# Side-chain swaps in a minibinder against a YCII-related protein

The target is a YCII-related domain-containing protein from Pseudomonadota.

Target sequence: MSNTPEHAVIVHFNYGSTDLQRLFALEDELEQAISIADAGEFDGNEVATDGSDGYLYMYGPDADKLFAAVEPVLQSSSFMAGATVTKRYGPPEDGIRKSVVKIAP

Starting binder sequence: QKYRFTPEEEREFAERLAQFLRLAAEILKHRGYSPEEQAEILEELAREAREPPDPNEALRYVRIPRKKQ

Predicted starting complex, target first:
Amino acid sequence: MSNTPEHAVIVHFNYGSTDLQRLFALEDELEQAISIADAGEFDGNEVATDGSDGYLYMYGPDADKLFAAVEPVLQSSSFMAGATVTKRYGPPEDGIRKSVVKIAP
Amino acid sequence: QKYRFTPEEEREFAERLAQFLRLAAEILKHRGYSPEEQAEILEELAREAREPPDPNEALRYVRIPRKKQ
């Protein structure tokens, strides 16, 4: 029997392109960083059809540990400047505790 | 059908759908889905995009969850 990780790190980013190569490269780096830290899993994305913005979804047992693992990768990416990161400390239910952090330019 | 798009609206929807499916296909290929799985997912996405209440809202974001094994 396995349990689904309850915490999340969700990134809302501006992109400005319909060319997904840079996004895919970042996602591969995020997946590797999460795996190395044993912090959870990279689940997927949402991308705007017009290329304006997107979301990245990551899950794990501890949102702070997960964010610590991915923060350097996000910081190293130029298109993540100004992105909004939401750390969710539990399942996706009304009233669940969340913390919001911006990725510095 | 119930929806009454003008010819211009129909062209705009078709263009948006094509771009939506192109991006979806790129994501599916990156994730390593088989060609058969890609076709099935793209067909379902296209079908869902034409369902009420708002076909254009359905196309705003390309959203493909990862497969779980």

All structures and outcomes described here are predictions from a structural model, plausible but not verified by measurement.

## Variant 1

The starting binder serves as the first baseline and receives two swaps, Thr6 to Ser and Ile27 to Asn. Thr6 lies in a loop with no stable target contact, while Ile27, in the first helix, rests against target Leu20 and Phe24. Per the model, binding moves neither up nor down, and the baseline stays.

Asn27 keeps the contact with target Phe24 and trades Leu20 for a hydrogen bond to target Asn45. The polar gain may offset the lost packing.

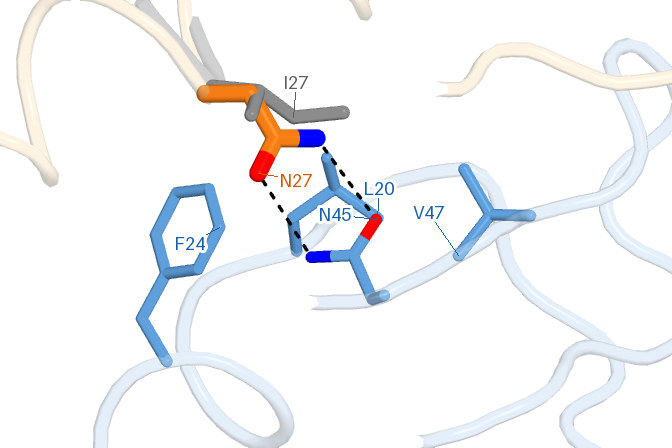
Ile27 to Asn, with the old side chain in gray, the new one in orange, and target Leu20, Phe24, Asn45 and Val47 in blue. These views use one predicted model apiece and draw its polar contacts as dashes; the discussion ignores those that don't recur across predictions.

## Variant 2

The swaps are Leu23 to Ser, Val62 to Gln, Arg63 to Lys and Arg66 to Asn. Leu23, in the first helix, touches target Thr18, Leu20 and Thr49. In the binder's C-terminal loop, Val62 and Arg66 form backbone hydrogen bonds with target Val47 and Asp43, respectively, and Arg63 forms a salt bridge with target Glu46. Predicted binding trails that of the baseline by a wide margin, and the swaps are dropped.

The model cannot place this binder reliably. Loss of leucine's nonpolar bulk is a plausible cause, but the four effects cannot be separated.

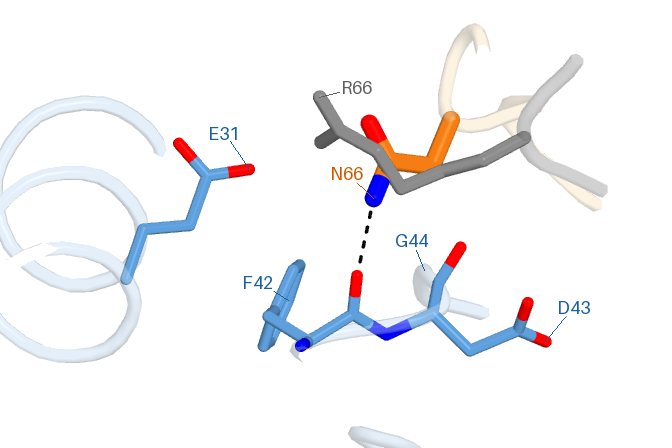
Arg66 to Asn, with target Glu31, Phe42, Asp43 and Gly44.

## Variant 3

This variant combines Arg22 to Glu, Ile27 to Met, Arg31 to Ile and Leu59 to Phe. In the first helix, Arg22 has no lasting partner, Ile27 meets target Leu20 and Phe24, and Arg31 grazes target Gly44 and Asn45. The backbone of Leu59, in the third helix, hydrogen-bonds to target Thr49. Computed affinity comes out even with the baseline, which is retained.

Met27 preserves the packing and adds target Val47, Phe59 keeps the backbone bond, and Glu22 and Ile31 stay free of the target. The main interactions survive, which probably explains the tolerance.

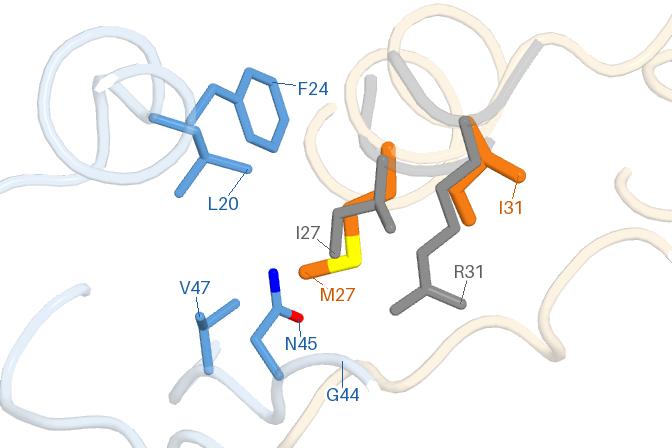
Ile27 to Met and Arg31 to Ile, with target Leu20, Phe24, Gly44, Asn45 and Val47.

## Variant 4

The single swap Gln19 to Tyr replaces a first-helix residue that lies against target Thr49. Binding is expected to be much weaker than the baseline's, so Gln19 stays.

Tyr19 touches target Thr18 and Thr49 and hydrogen-bonds to the latter's backbone. However, binder Leu23 loses its packing with target Thr18, as does binder Val62 with target Val47. The large ring may make its own contacts at the expense of the surrounding fit.

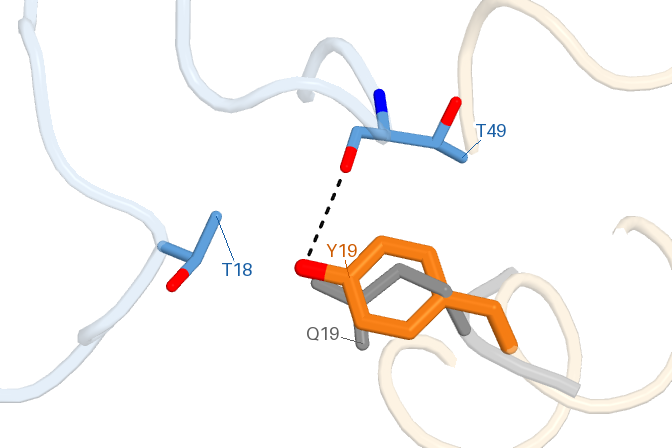
Gln19 to Tyr, with target Thr18 and Thr49.

## Variant 5

The binder is altered by Leu23 to Glu, at the helix position that meets target Thr18, Leu20 and Thr49. Its modelled grip is greatly loosened, and the swap is discarded.

No dependable bound arrangement emerges. This swap isolates position 23: glutamate probably pays heavily for shedding water in a site suited to a nonpolar side chain.

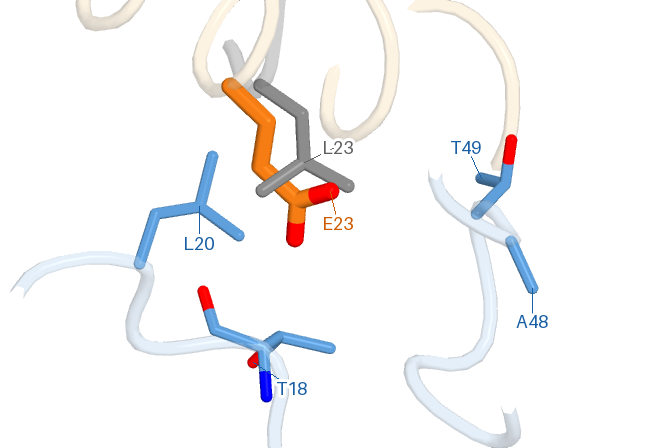
Leu23 to Glu, overlaid on the baseline's pose, with target Thr18, Leu20, Ala48 and Thr49.

## Variant 6

The swaps are Arg16 to Lys, Leu59 to Phe, Tyr61 to Asn and Val62 to Met. Arg16 brushes target Thr49, the Leu59 backbone bonds to it, and Val62 pairs with target Val47. Loop residue Tyr61 covers target Glu46, Val47, Ala48, Asp53 and Tyr55, with a hydrogen bond to Asp53. Put simply, this binder is predicted to stick far less tightly, and the baseline stands.

Its position on the target is too uncertain to assign contacts. Phe59 is tolerated in variant 3, so suspicion falls mainly on the lost tyrosine ring or the longer side chain at position 62.

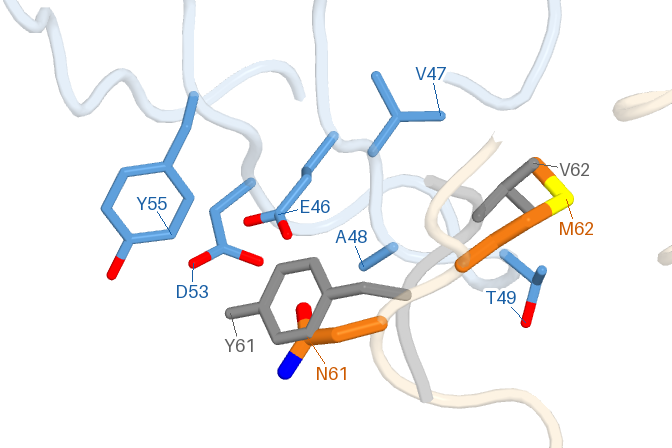
Tyr61 to Asn and Val62 to Met, with target Glu46, Val47, Ala48, Asp53 and Tyr55.

## Variant 7

Phe5 to Leu and Pro52 to Ala change two loop residues, neither in sustained contact with the target. Per the model, binding moves upward, and this variant becomes the baseline.

Neither new residue engages the target, so the contacts do not explain the gain. An effect on the binder's own fold or flexibility is possible.

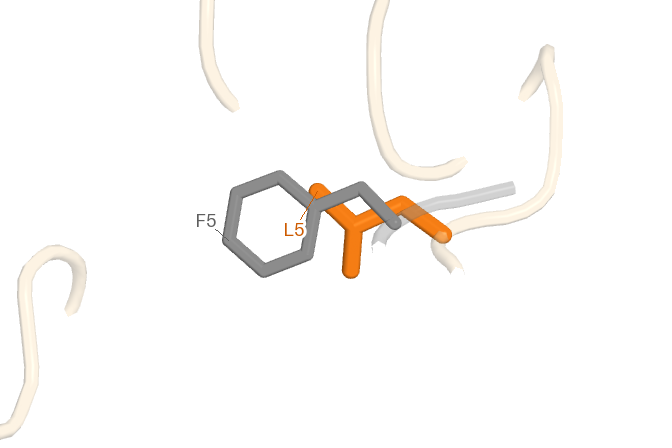
Phe5 to Leu, with no target residue near enough to draw.

## Variant 8

This variant carries Gln19 to Asn, His30 to Arg, Tyr61 to Glu and Arg66 to Met. In the baseline, Gln19 touches target Thr18 and Thr49, and His30 leans on target Phe24 while hydrogen-bonding to Asp28. Tyr61 spans the target strands around Glu46 and Asp53, and Arg66 meets target Asp43. Predicted binding falls far short of the baseline's, and no swap is kept.

Arg30 forms a salt bridge with target Asp28 and Met66 lies along target Phe42 to Gly44, but Asn19 disengages. Of the tyrosine's partners, Glu61 retains only target Glu46, which has the same charge. Lost ring packing and repulsion likely contribute, though neither is isolated.

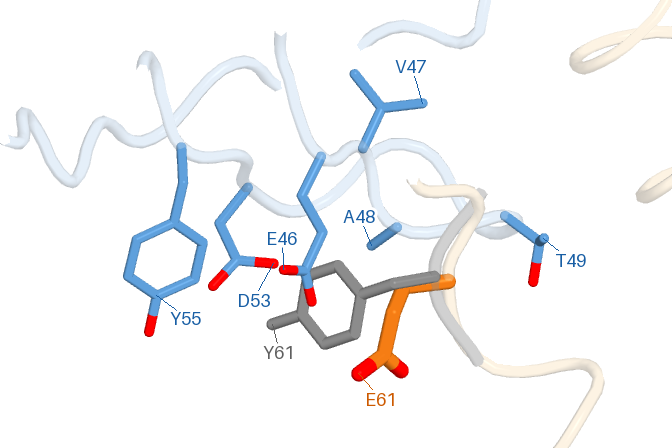
Tyr61 to Glu, with target Glu46, Val47, Ala48, Asp53 and Tyr55.

## Variant 9

Arg60 to Asn and Val62 to Tyr alter residues whose backbones pair with target Thr49 and Val47, respectively. Val62 also nestles against Val47. Computed affinity comes out far behind the baseline, which is unchanged.

The model finds no convincing complex. Valine favors the extended shape that backbone pairing needs, and a bulky tyrosine may not fit in its place, although Asn60 could also contribute.

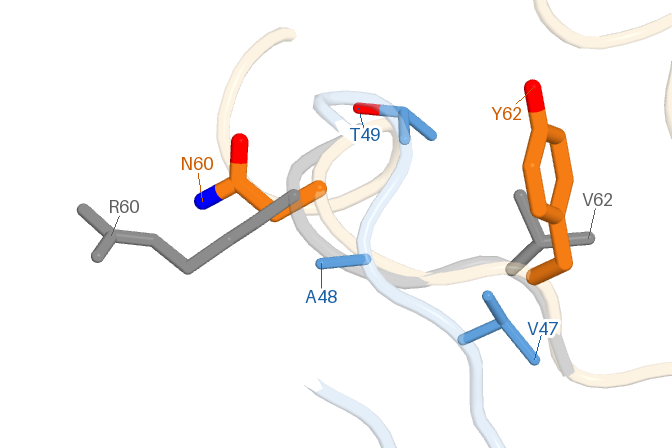
Val62 to Tyr and Arg60 to Asn, with target Val47, Ala48 and Thr49.

## Variant 10

The swaps are Leu23 to Arg and Arg63 to His. Leu23 sits among target Thr18, Leu20 and Thr49, while Arg63 in this baseline forms a salt bridge with target Asp43 and touches Glu46 and Tyr57. Binding is expected to be weaker than the baseline's, and both swaps are dropped.

Arg23 reaches only target Thr18, and His63 only target Glu46. A new salt bridge from binder Arg66 to target Glu31 apparently cannot make up for these losses.

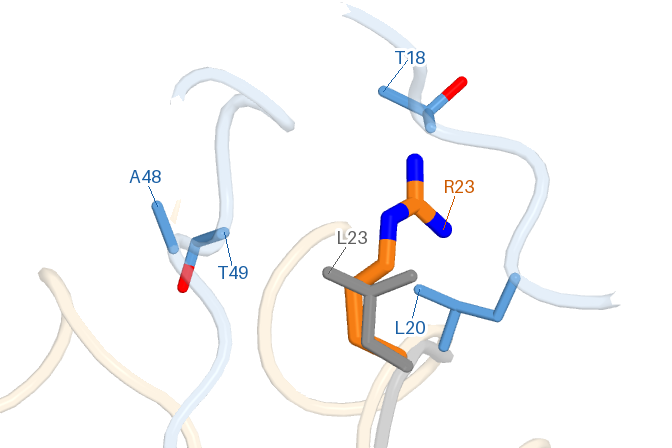
Leu23 to Arg, with target Thr18, Leu20, Ala48 and Thr49.

## Variant 11

The binder is altered by Arg60 to Ile, at a third-helix residue whose backbone hydrogen-bonds to target Thr49. Its modelled grip stays much as it was, and the baseline keeps Arg60.

Ile60 makes the same bonds. Because they come from the main chain, the side chain probably has some freedom here.

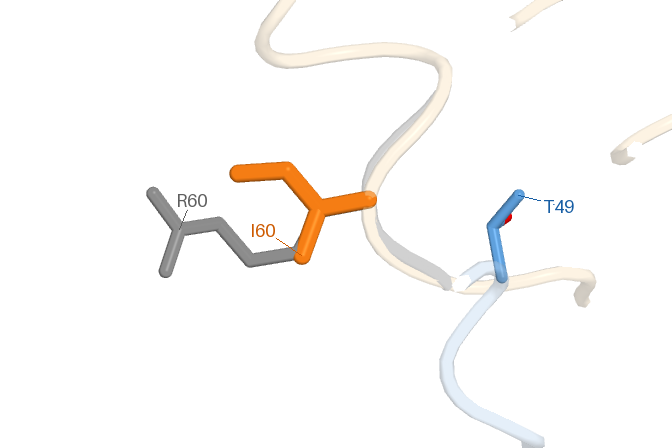
Arg60 to Ile, with target Thr49.

## Variant 12

Arg63 to Met and Arg66 to Tyr remove two positive charges from the C-terminal loop. Both arginines meet target Asp43, and Arg63 also lies against target Glu46 and Tyr57. The binder is predicted to stick about as tightly as before, and the swaps are not adopted.

Met63 keeps only target Glu46, while Tyr66 stays against target Asp43 and hydrogen-bonds to Glu31. Either the lost salt bridge from Arg63 is worth little or the new bond compensates.

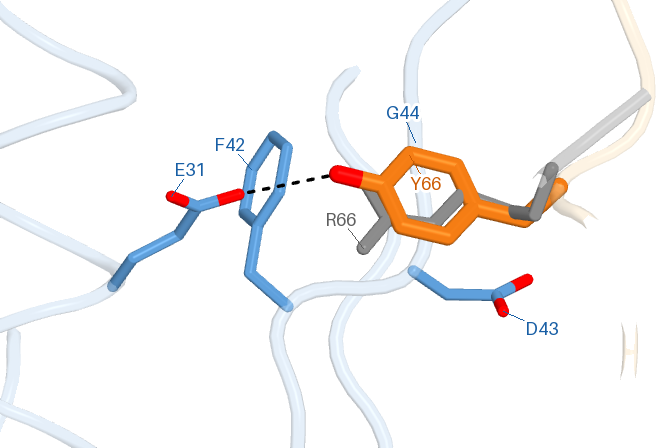
Arg66 to Tyr, with target Glu31, Phe42, Asp43 and Gly44.

## Variant 13

Ile27 to Lys replaces a partner of target Leu20 and Phe24, and Arg63 to Phe replaces a partner of target Asp43, Glu46 and Tyr57. Per the model, binding moves downward, so the baseline holds.

Lys27 retains the packing and hydrogen-bonds to target Asn45. Phe63 touches target Asn45 and Glu46 but cannot form a salt bridge. The cost may come from a charge beside nonpolar residues, a ring on an acidic surface, or both.

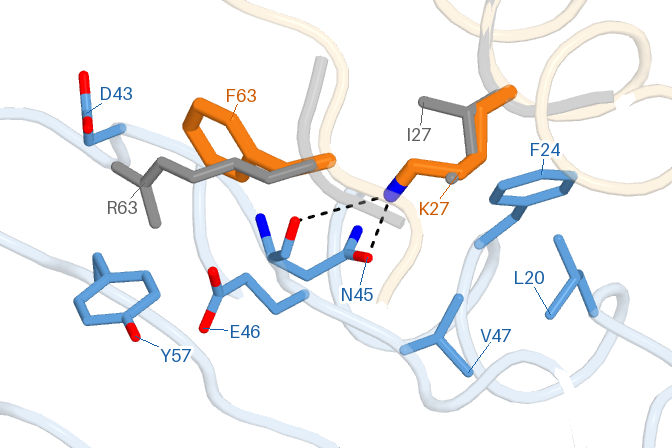
Ile27 to Lys and Arg63 to Phe, with target Leu20, Phe24, Asp43, Asn45, Glu46 and Tyr57.

## Variant 14

Ile27 to Asn returns on its own, again replacing the side chain against target Leu20 and Phe24. Predicted binding surpasses that of the baseline, and Asn27 is carried forward with Leu5 and Ala52.

Asn27 touches target Phe24 and hydrogen-bonds to Asn45, suggesting that a short amide suits this border between nonpolar and polar surface. Variant 1 makes the same contacts without a gain, so the benefit may depend on the residues at binder positions 5, 6 or 52.

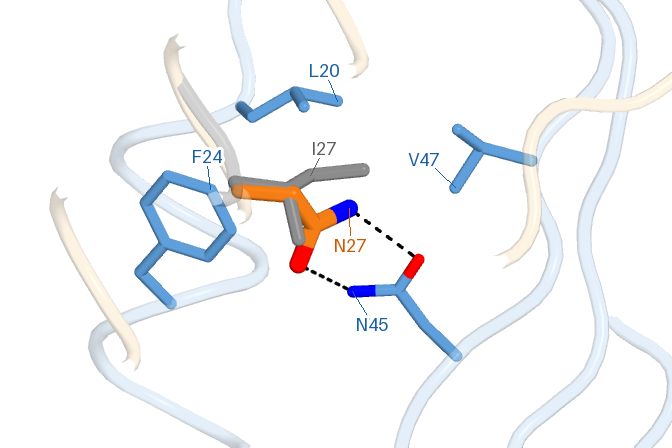
Ile27 to Asn, with target Leu20, Phe24, Asn45 and Val47.

## Variant 15

Phe20 to Tyr and Asn27 to Gln both fall in the first helix. Phe20 only skims target Thr49, while Asn27 engages target Phe24 and Asn45. Computed affinity comes out behind the baseline, and the pair is set aside.

Tyr20 remains marginal. Gln27 keeps both partners and adds target Leu20, but binder Arg63 loses its salt bridge with target Asp43. The longer amide may shift the fit, though an effect of Tyr20 is not excluded.

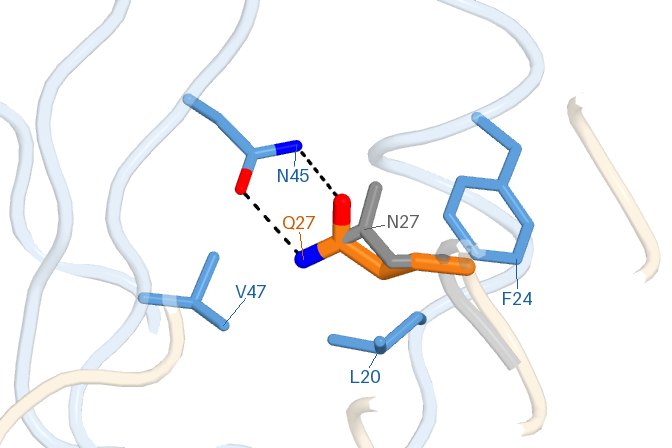
Asn27 to Gln, with target Leu20, Phe24, Asn45 and Val47.

## Variant 16

Ala14 to Glu changes a first-helix position with no regular target partner. Binding is expected to be on par with the baseline's, and Ala14 stays.

Glu14 also makes no stable contact, so its charge probably remains in solvent.

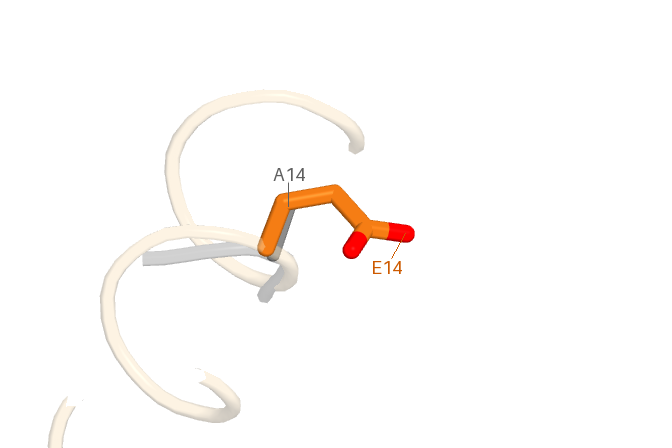
Ala14 to Glu, with no target residue near enough to draw.

## Variant 17

The binder is altered by Ile64 to Lys, at a loop position in light contact with target Asn45. Its modelled grip is essentially unchanged, and the swap is not kept.

Lys64 forms a salt bridge with target Glu27 and a backbone hydrogen bond with Asn45, while binder Arg63 loses its packing with target Glu46. These changes may cancel, and salt bridges exposed to water often add little.

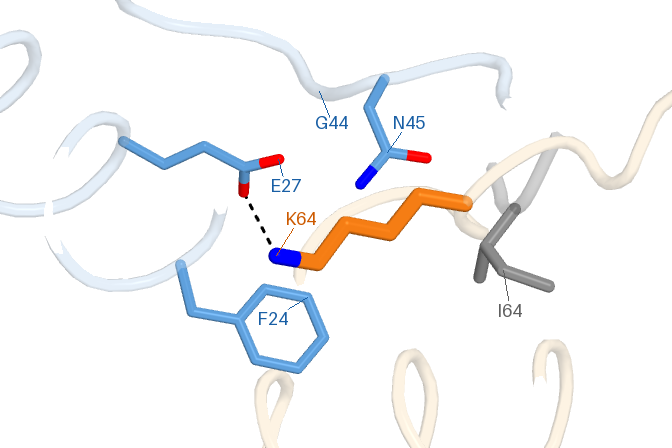
Ile64 to Lys, with target Phe24, Glu27, Gly44 and Asn45.

## Variant 18

The swaps are Phe20 to Tyr, Glu26 to Ala, Arg31 to Gln and Ile64 to Val. Glu26, in the first helix, rests on target Phe24, while Phe20, Arg31 and Ile64 only graze target Thr49, Asp43 and Asn45, respectively. Put simply, this binder is predicted to stick more tightly, and it becomes the baseline.

Ala26 still meets target Phe24, Tyr20 remains peripheral, and Gln31 and Val64 have no stable partners. Binder Arg66 gains contact with target Gly44 and loses a salt bridge with Glu41. Removing the negative charge of Glu26 near an acidic target helix may help, but no swap can be credited alone.

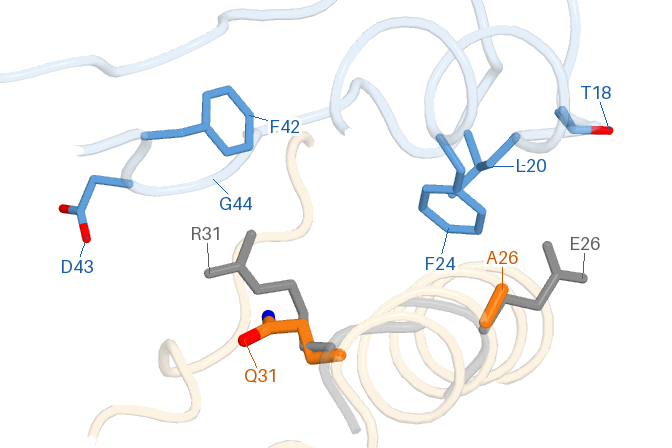
Glu26 to Ala and Arg31 to Gln, with target Leu20, Phe24, Phe42, Asp43 and Gly44.

## The final design

Variant 18 is the best design overall, with predicted binding far better than that of the start. It carries Phe5 to Leu, Phe20 to Tyr, Glu26 to Ala, Ile27 to Asn, Arg31 to Gln, Pro52 to Ala and Ile64 to Val.

Final binder sequence: QKYRLTPEEEREFAERLAQYLRLAAANLKHQGYSPEEQAEILEELAREAREAPDPNEALRYVRVPRKKQ

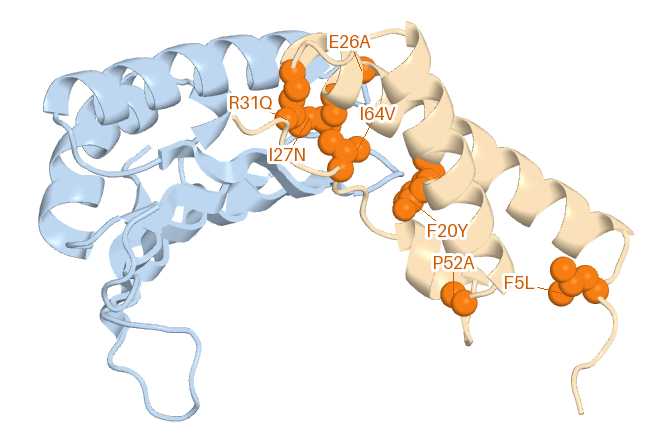
The final complex, with the target in pale blue, the binder in pale orange and side chains that differ from the start as orange spheres.

## What the target wants from a binder

The predictions favor a helix laid across target Thr18, Leu20 and Phe24. The clearest preference is for nonpolar leucine at binder position 23. Around it, glutamine at 19 meets target Thr18 and Thr49, a short amide at 27 bonds to target Asn45, and histidine at 30 links target Phe24 and Asp28. Alanine suffices at 26.

They also favor backbone pairing between binder residues 59 to 62 and target Val47 and Thr49, with tyrosine at 61 reaching target Asp53 and compact valine at 62. Evidence for those two side chains comes only from combined swaps. Arginines at 63 and 66 suit the acidic surface but can be replaced together by methionine and tyrosine, and positions 59, 60 and 64 tolerate some change.

The predictions argue against charged or small polar residues at 23, a bulky ring at 19 and, less directly, loss of the ring at 61 or a larger residue at 62. They give no reason to add contacts for their own sake, since several variants gain hydrogen bonds or salt bridges without improving predicted binding.